The target was bL21, a protein of the large subunit of the bacterial ribosome. The site was a set of strands and neighboring loops, where acidic side chains lay among hydrophobic ones. Nothing was tested in a lab, so all structures and effects on binding are computed predictions.

Target sequence: MFAIIKTGGKQYRAEAGVKLRVEKLEAEPGATVEFDALMLGGEQVVVGAPFVAGAKVVAEVVGHGKGKKVRVAKFKAKVHYRRNRGHRQPYTDILVKEIRA

Starting nanobody: QVQLQESGGGLVQPGGSLRLSCAASGFTFSDYAMSWVRQAPGEGREWVSSITSDGMIRYYADSVKGRFTIARDNVKNTLYLLMDSLKSDDTAVYYCARNAGEYFHEYDSWGQGTQVTVSS

This is the structural model for those sequences.
């Protein structure tokens, strides 16, 4: 059985025991993250409207990192601009522990 | 003016359950991520759980995973913390907090807190 989850504007296929690399989440390594599911697949397919009622994907945050970047200049009024420039492709690795249906 | 008002605390025995509520007003509740933060006597504040503005993603500290459930009702402008299998270590004042948006564990508004006491 798998689930489709959405985070950071992107969708991911989640299965128990699988590690996913997602857009950065605001959580420390070791924290538990729980997602609603857009869809469940496997023997039967359940499509949410927009979420499958009662379905949840439970994952653990493994760690964070950054891939190769393409820097884009921009200004943010509340933060020093160099801290916010170059946040292309930060990521979080999560380990899917369980899919509850 | 942003207002957060917690309720539902009390005295409970180990293994017991409580449901905390936080009534929100003075802002568009559905635009903000929300958190529960607790403070035990003589200790600093400890992050417990957070939930995204739309409720799709929920986060839990390792110390409470599997026992606590965060939820929100964006129609009633209310944040919840369902606490099961309570332990003495869970004794604390529990605060409802509005996340500042961009930063992990950064809060711009707080409730007054509600006391949870777990004792045998």
């Amino acid at each position: 059985m798998f689930a489709i989850i959405k985070t950071g504007g992107k969708q991911y296929r989640a299965e128990a025991g699988v590690k996913l690399r997602v857009e950065k989440l605001e959580a420390e390594p070791g924290a538990t993250v729980e997602f609603d599911a857009l869809m469940l697949g496997g023997e039967q397919v359940v499509v949410g409207a927009p979420f499958v009622a009662g379905a949840k994907v439970v994952a653990e945050v493994v760690g964070h990192g950054k891939g190769k970047k393409v820097r884009v200049a921009k200004f943010k009024a509340k933060v020093h601009y160099r801290r916010n420039r170059g946040h292309r492709q930060p990521y979080t690795d999560i380990l899917v522990k369980e899919i509850r249906a | 003016q942003v207002q957060l008002q917690e309720s539902g605390g009390g005295l409970v025995q180990p293994g017991g359950s409580l449901r905390l509520s936080c009534a929100a007003s003075g802002f568009t509740f559905s635009d903000y991520a929300m958190s529960w933060v607790r403070q035990a006597p003589g200790e600093g504040r400890e992050w417990v759980s957070s939930i995204t503005s739309d409720g799709m993603i929920r986060y839990y500290a390792d110390s409470v995973k599997g026992r606590f459930t965060i939820a929100r009702d964006n129609v009633k402008n209310t944040l919840y913390l369902l606490m099961d299998s309570l332990k003495s270590d869970d004794t604390a004042v529990y605060y409802c907090a509005r996340n500042a948006g961009e930063y992990f564990h950064e809060y711009d508004s707080w409730g007054q807190g509600t006391q949870v006491t777990v004792s045998s």

The nanobody's CDR2 and adjoining framework paired, backbone to backbone, with target Thr32, Glu34 and Asp36. Each design made swaps in the parent, the best nanobody so far.

## Design 1: Gly55Asn, Met56Leu, Ala100Lys

Binder Met56 hydrogen-bonded to the backbone of target Asp36 and rested against Phe51. Binder Gly55 grazed that aspartate, and Ala100 had no steady partner. Predicted binding was greatly reduced. No reliable pose emerged, leaving the cause open.

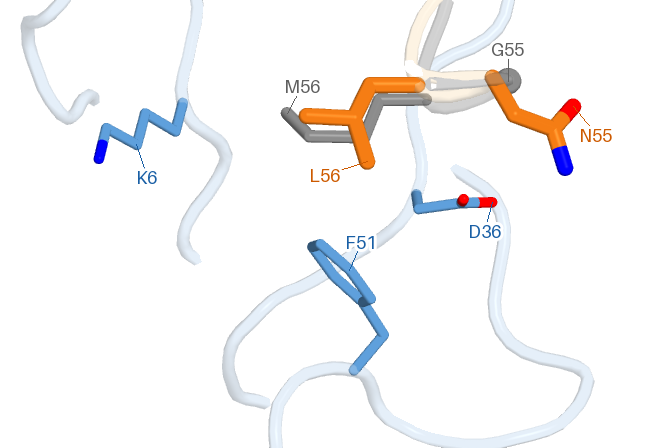
Met56Leu and Gly55Asn, with old side chains gray, new ones orange, and target Lys6, Asp36 and Phe51 blue. The close-ups each come from a single predicted structure, whose polar contacts are dashed; the discussion ignores those that don't recur across predictions.

## Design 2: Arg58Tyr, Glu102Gln, Tyr103His, His105Leu

Binder Arg58 formed salt bridges with target Glu34 and Asp36, while the three CDR3 residues touched little or nothing. Predicted binding fell sharply, and the nanobody could not be placed with confidence. Losing the positive charge beside two acids was a plausible cause.

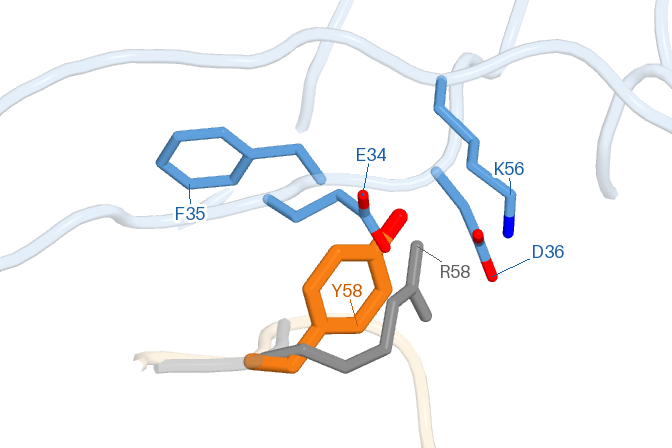
Arg58Tyr overlaid on the parent's pose, near target Glu34 and Asp36.

## Design 3: Arg58Lys, Tyr59Val

These swaps replaced the bridging arginine and binder Tyr59, which lay against target Leu25, Ala27 and Val33. The result was much weaker predicted binding, with no dependable pose. Lysine kept the charge, so arginine's reach may have mattered, or branched valine may have fitted poorly.

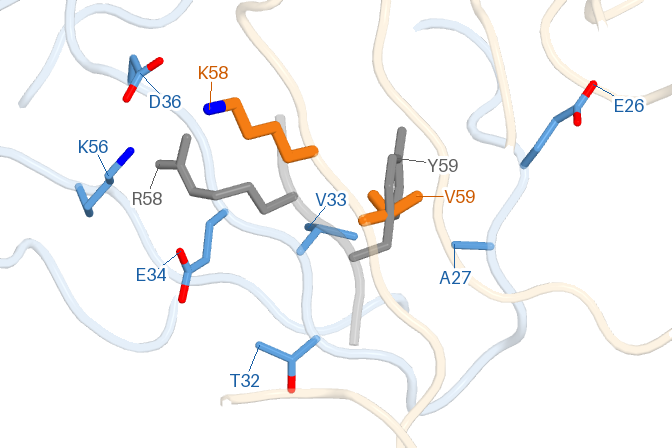
Arg58Lys and Tyr59Val beside target Ala27, Val33, Glu34 and Asp36.

## Design 4: Arg58Leu, Tyr103Asp, Phe104Tyr

Along with the arginine, this changed binder Phe104, which covered target Glu26, Ala27 and Glu28, and binder Tyr103, which brushed that loop. Predicted binding was strongly reduced and the pose uncertain. Removing a positive charge and adding a negative one probably suited this acidic surface badly.

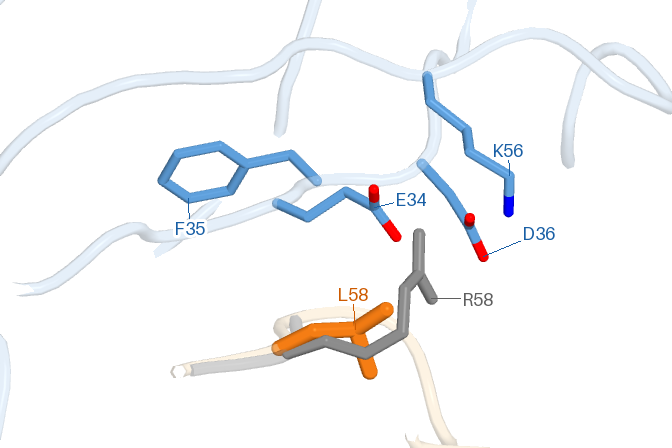
Arg58Leu on the parent's pose, with target Glu34 and Asp36.

## Design 5: Arg58Met, Tyr103Phe, His105Tyr

Of these binder residues, only the salt-bridging Arg58 had substantial contacts. Predicted binding dropped steeply, without a trustworthy pose. Methionine is long and flexible but uncharged, so it presumably could not stand in for arginine.

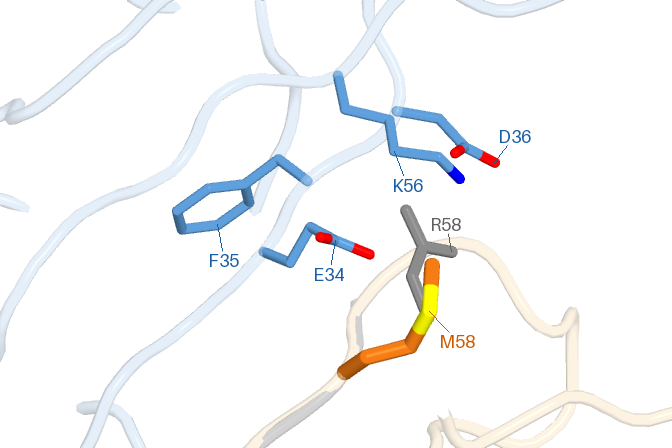
Arg58Met on the parent's pose, facing target Glu34 and Asp36.

## Design 6: Gly55Thr, Tyr59Pro, Phe104Trp

Binder Gly55 skimmed target Asp36, and both aromatic rings met the target loop around Ala27. Predicted binding was greatly reduced, and no clear pose remained. Proline may have distorted the pairing strand, though its effect was not isolated.

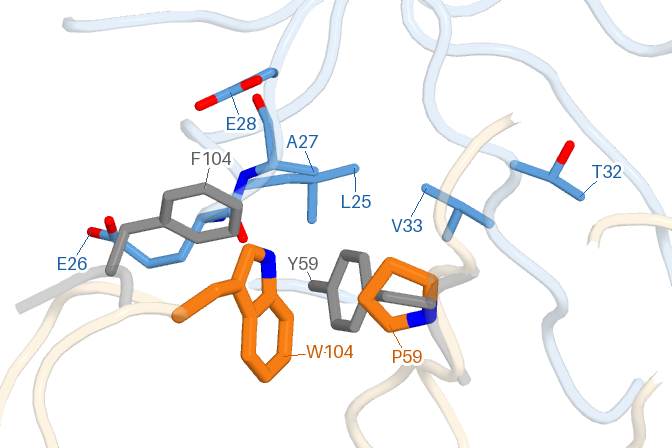
Phe104Trp and Tyr59Pro on the parent's pose, near target Leu25, Glu26, Ala27 and Val33.

## Design 7: Tyr59Phe, Tyr103Arg

Binder Tyr59 sat on the target's hydrophobic patch of Leu25, Ala27 and Val33, while binder Tyr103 just reached target Glu26. Predicted binding improved, and this design became the parent. The contacts stayed the same. Arginine may have been drawn toward the acidic loop, but either swap could have contributed.

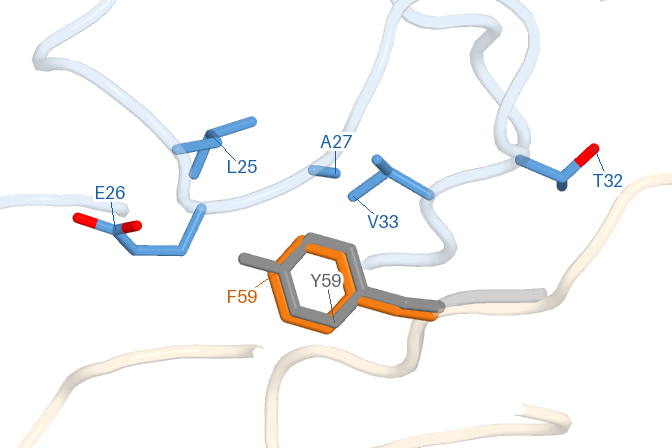
Tyr59Phe beside target Leu25, Ala27 and Val33.

## Design 8: Ser53Asp, Phe59Tyr, Glu102Asp, Arg103Tyr

Binder Phe59 occupied the patch, Ser53 had no steady contact, and Glu102 and Arg103 grazed target Glu26. Predicted binding fell far below the parent's. The restored Tyr59 kept the packing, but binder Asp102 came close to target Glu26. That repulsion, with the binder now more negative overall, was a likely contributor.

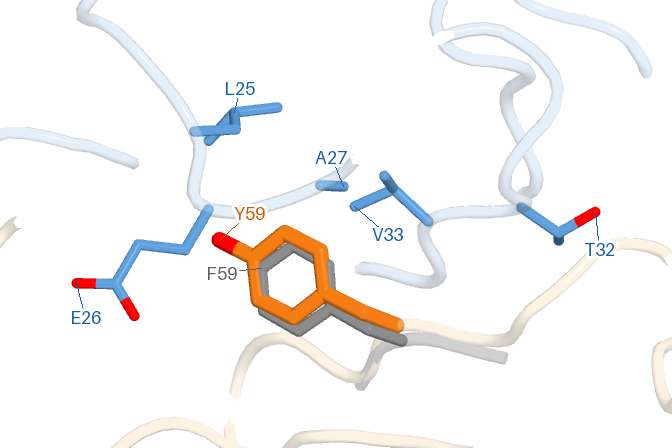
Phe59Tyr with target Leu25, Glu26, Ala27 and Val33.

## Design 9: Phe59Tyr, Ala100Lys

One swap altered the ring on the patch, and the other a binder position without lasting contacts. Predicted binding was reduced. Binder Tyr59 touched target Ala27 and Val33 but lost Leu25, and the lysine found no partner. Looser packing might explain the decline, although tyrosine reached that leucine in other designs.

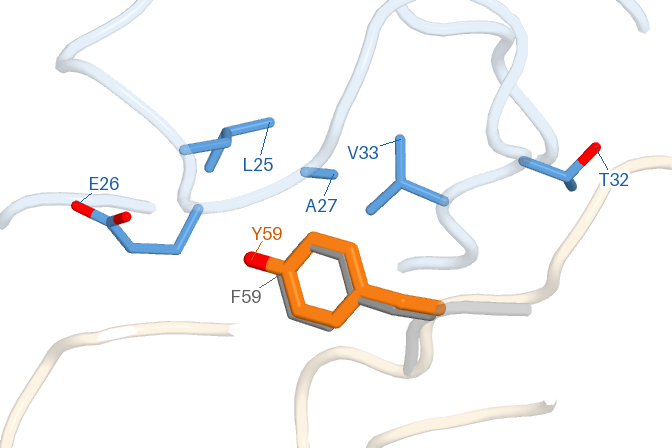
Phe59Tyr near target Leu25, Ala27 and Val33.

## Design 10: Ala33Ser, Ser53Asp, Met56Ala, Phe59Tyr

In the parent, Ala33 and Ser53 made no steady contact, Phe59 covered the patch, and Met56 held its backbone bond to target Asp36. Predicted binding improved, and all four swaps were carried forward. Binder Ala56 kept the bond and nestled against target Phe51, while the tyrosine retained the whole patch. A small residue at 56 may have let the strands settle together, but it was never tested alone.

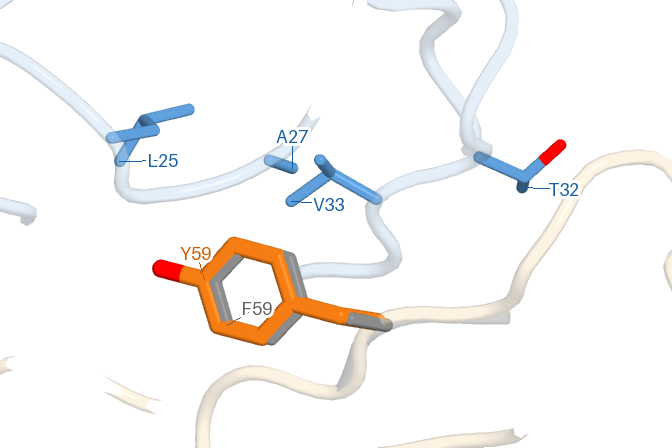
Phe59Tyr alongside target Leu25, Ala27, Thr32 and Val33.

## Design 11: Ala56Lys, Ile57Tyr, Arg58Ile, Phe104His

Binder Ile57 leaned on target Thr7 and Phe35, between two strand-pairing neighbors, and binder Phe104 met target Glu26 and Ala27. Changing all four greatly reduced predicted binding and left no credible pose. Lost salt bridges and added bulk were both possible reasons.

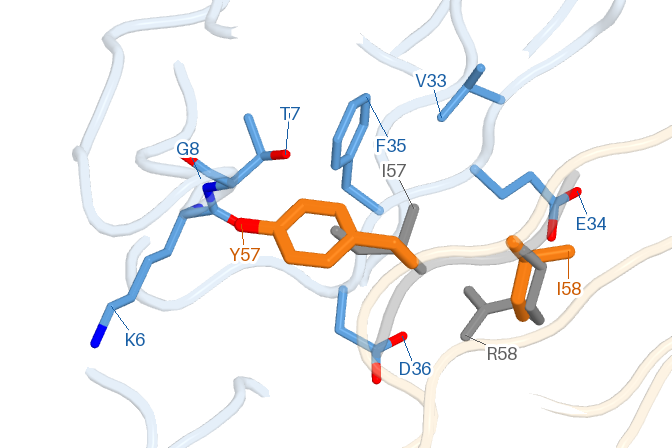
Arg58Ile and Ile57Tyr on the parent's pose, with target Thr7, Glu34, Phe35 and Asp36.

## Design 12: Tyr59Trp, Phe104Leu

Binder Tyr59 lay on the patch, and Phe104 against target Glu26 and Ala27. Predicted binding was sharply reduced. Both replacements kept the same partners, so the contacts did not explain the loss.

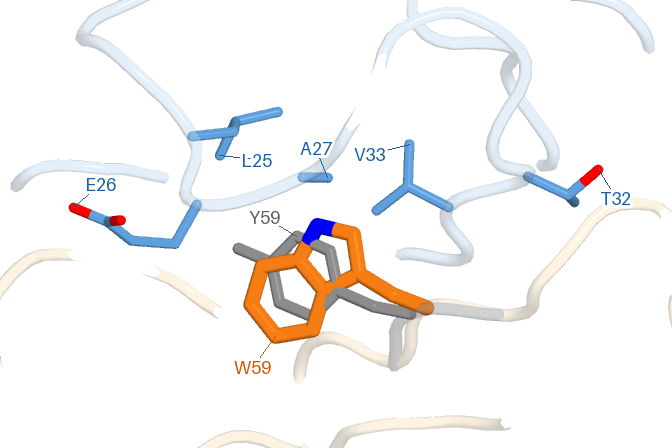
Tyr59Trp beside target Leu25, Ala27 and Val33.

## Design 13: Asp54Lys, Arg58Thr

Binder Asp54 lightly touched target Phe51, and the arginine still bridged target Glu34 and Asp36. A large reduction in predicted binding followed, with no reliable pose. A positive charge nearby apparently could not replace the one at 58.

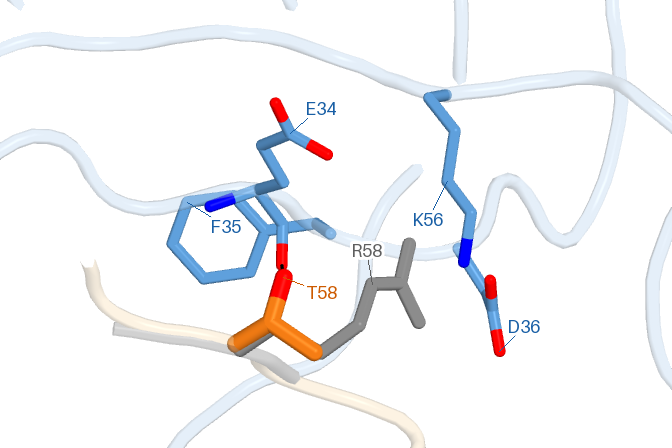
Arg58Thr near target Glu34 and Asp36.

## Design 14: Tyr59Ala, Ala100Ser, Arg103Gly

Binder Tyr59 covered the patch, Ala100 had no regular partner, and Arg103 brushed target Glu26. Predicted binding improved, making this the new parent.

Binder Ala59 made only glancing contacts, and Arg58 lost its packing against target Glu34 while keeping the salt bridges. However, binder Trp47 now rested on target Ala27 and Glu28, binder Phe104 reached target His64, and the new glycine's backbone hydrogen-bonded to target Lys24. Removing the ring probably made room for the framework, while glycine's flexibility may have helped CDR3 shift.

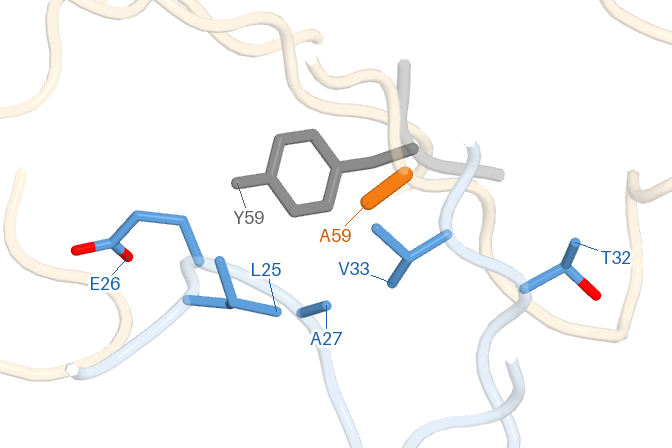
Tyr59Ala with target Leu25, Glu26, Ala27, Thr32 and Val33.

## Design 15: Ala56Leu, Ala59Tyr

Binder Ala56 fitted against target Asp36 and Phe51, while the other alanine skimmed the patch. Predicted binding was greatly reduced. Leucine kept the local contacts and tyrosine regained the patch, but binder Trp47 and Gly103 lost their new interactions. This suggested that a ring at 59 competed with the broader interface, though leucine may have contributed.

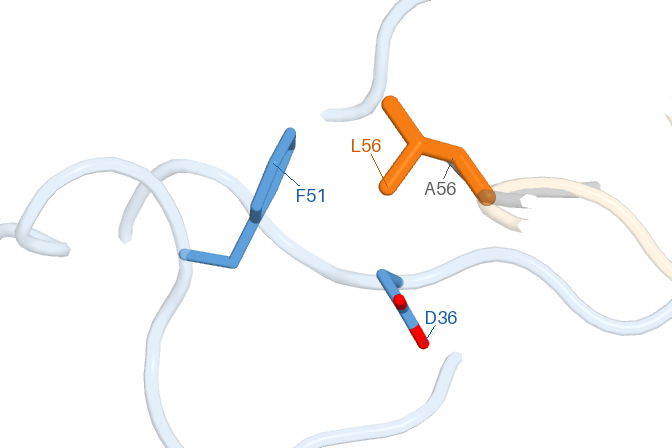
Ala56Leu beside target Asp36 and Phe51.

## Design 16: Ser50Phe, Ala59Lys

Binder Ser50 hydrogen-bonded to the backbone of target Glu26, which binder Ala59 also grazed. Predicted binding dropped heavily, and no convincing pose was found. Phenylalanine could not make serine's bond, and both larger side chains may have crowded the target loop.

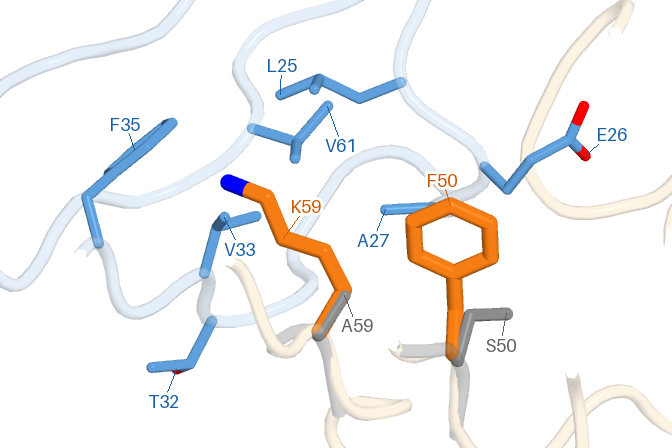
Ala59Lys and Ser50Phe on the parent's pose, near target Leu25, Glu26, Ala27 and Val33.

## What this target wants

Design 14 was the best overall, with predicted binding greatly improved over the start. It carried Ala33Ser, Ser53Asp, Met56Ala, Tyr59Ala, Ala100Ser and Tyr103Gly.

Final sequence: QVQLQESGGGLVQPGGSLRLSCAASGFTFSDYSMSWVRQAPGEGREWVSSITDDGAIRAYADSVKGRFTIARDNVKNTLYLLMDSLKSDDTAVYYCARNSGEGFHEYDSWGQGTQVTVSS

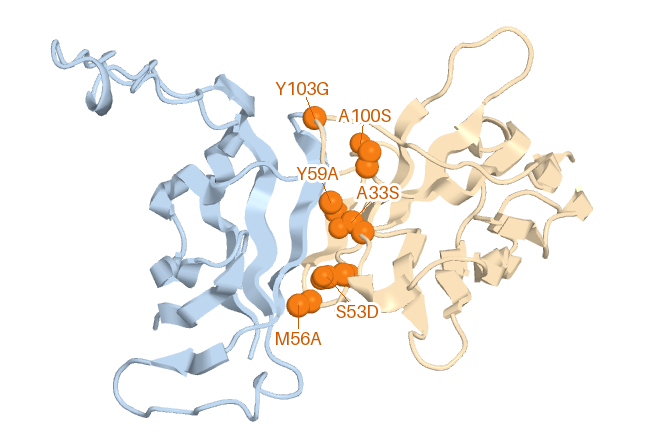
The final complex, with the target pale blue, the binder pale orange and side chains that differ from the start as orange spheres.

The predictions favored a binder strand pairing through positions 56, 58 and 60 with target Asp36, Glu34 and Thr32. Along it, they favored small alanine at 56, hydrophobic isoleucine at 57 and arginine at 58, facing the two acids. Every design lacking that arginine fared much worse, although each also carried other swaps.

At the target loop, the favored arrangement combined alanine at binder position 59 and glycine at 103 with a hydrogen-bonding Ser50 and ring contacts from Trp47, Phe104 and His105. Tyrosine or phenylalanine at 59 served earlier parents, so the preferred size depended on context. The predictions argued against proline in the pairing strand, an acid close to target Glu26, and bulk at binder positions 50, 56 and 59 once the framework had met the loop.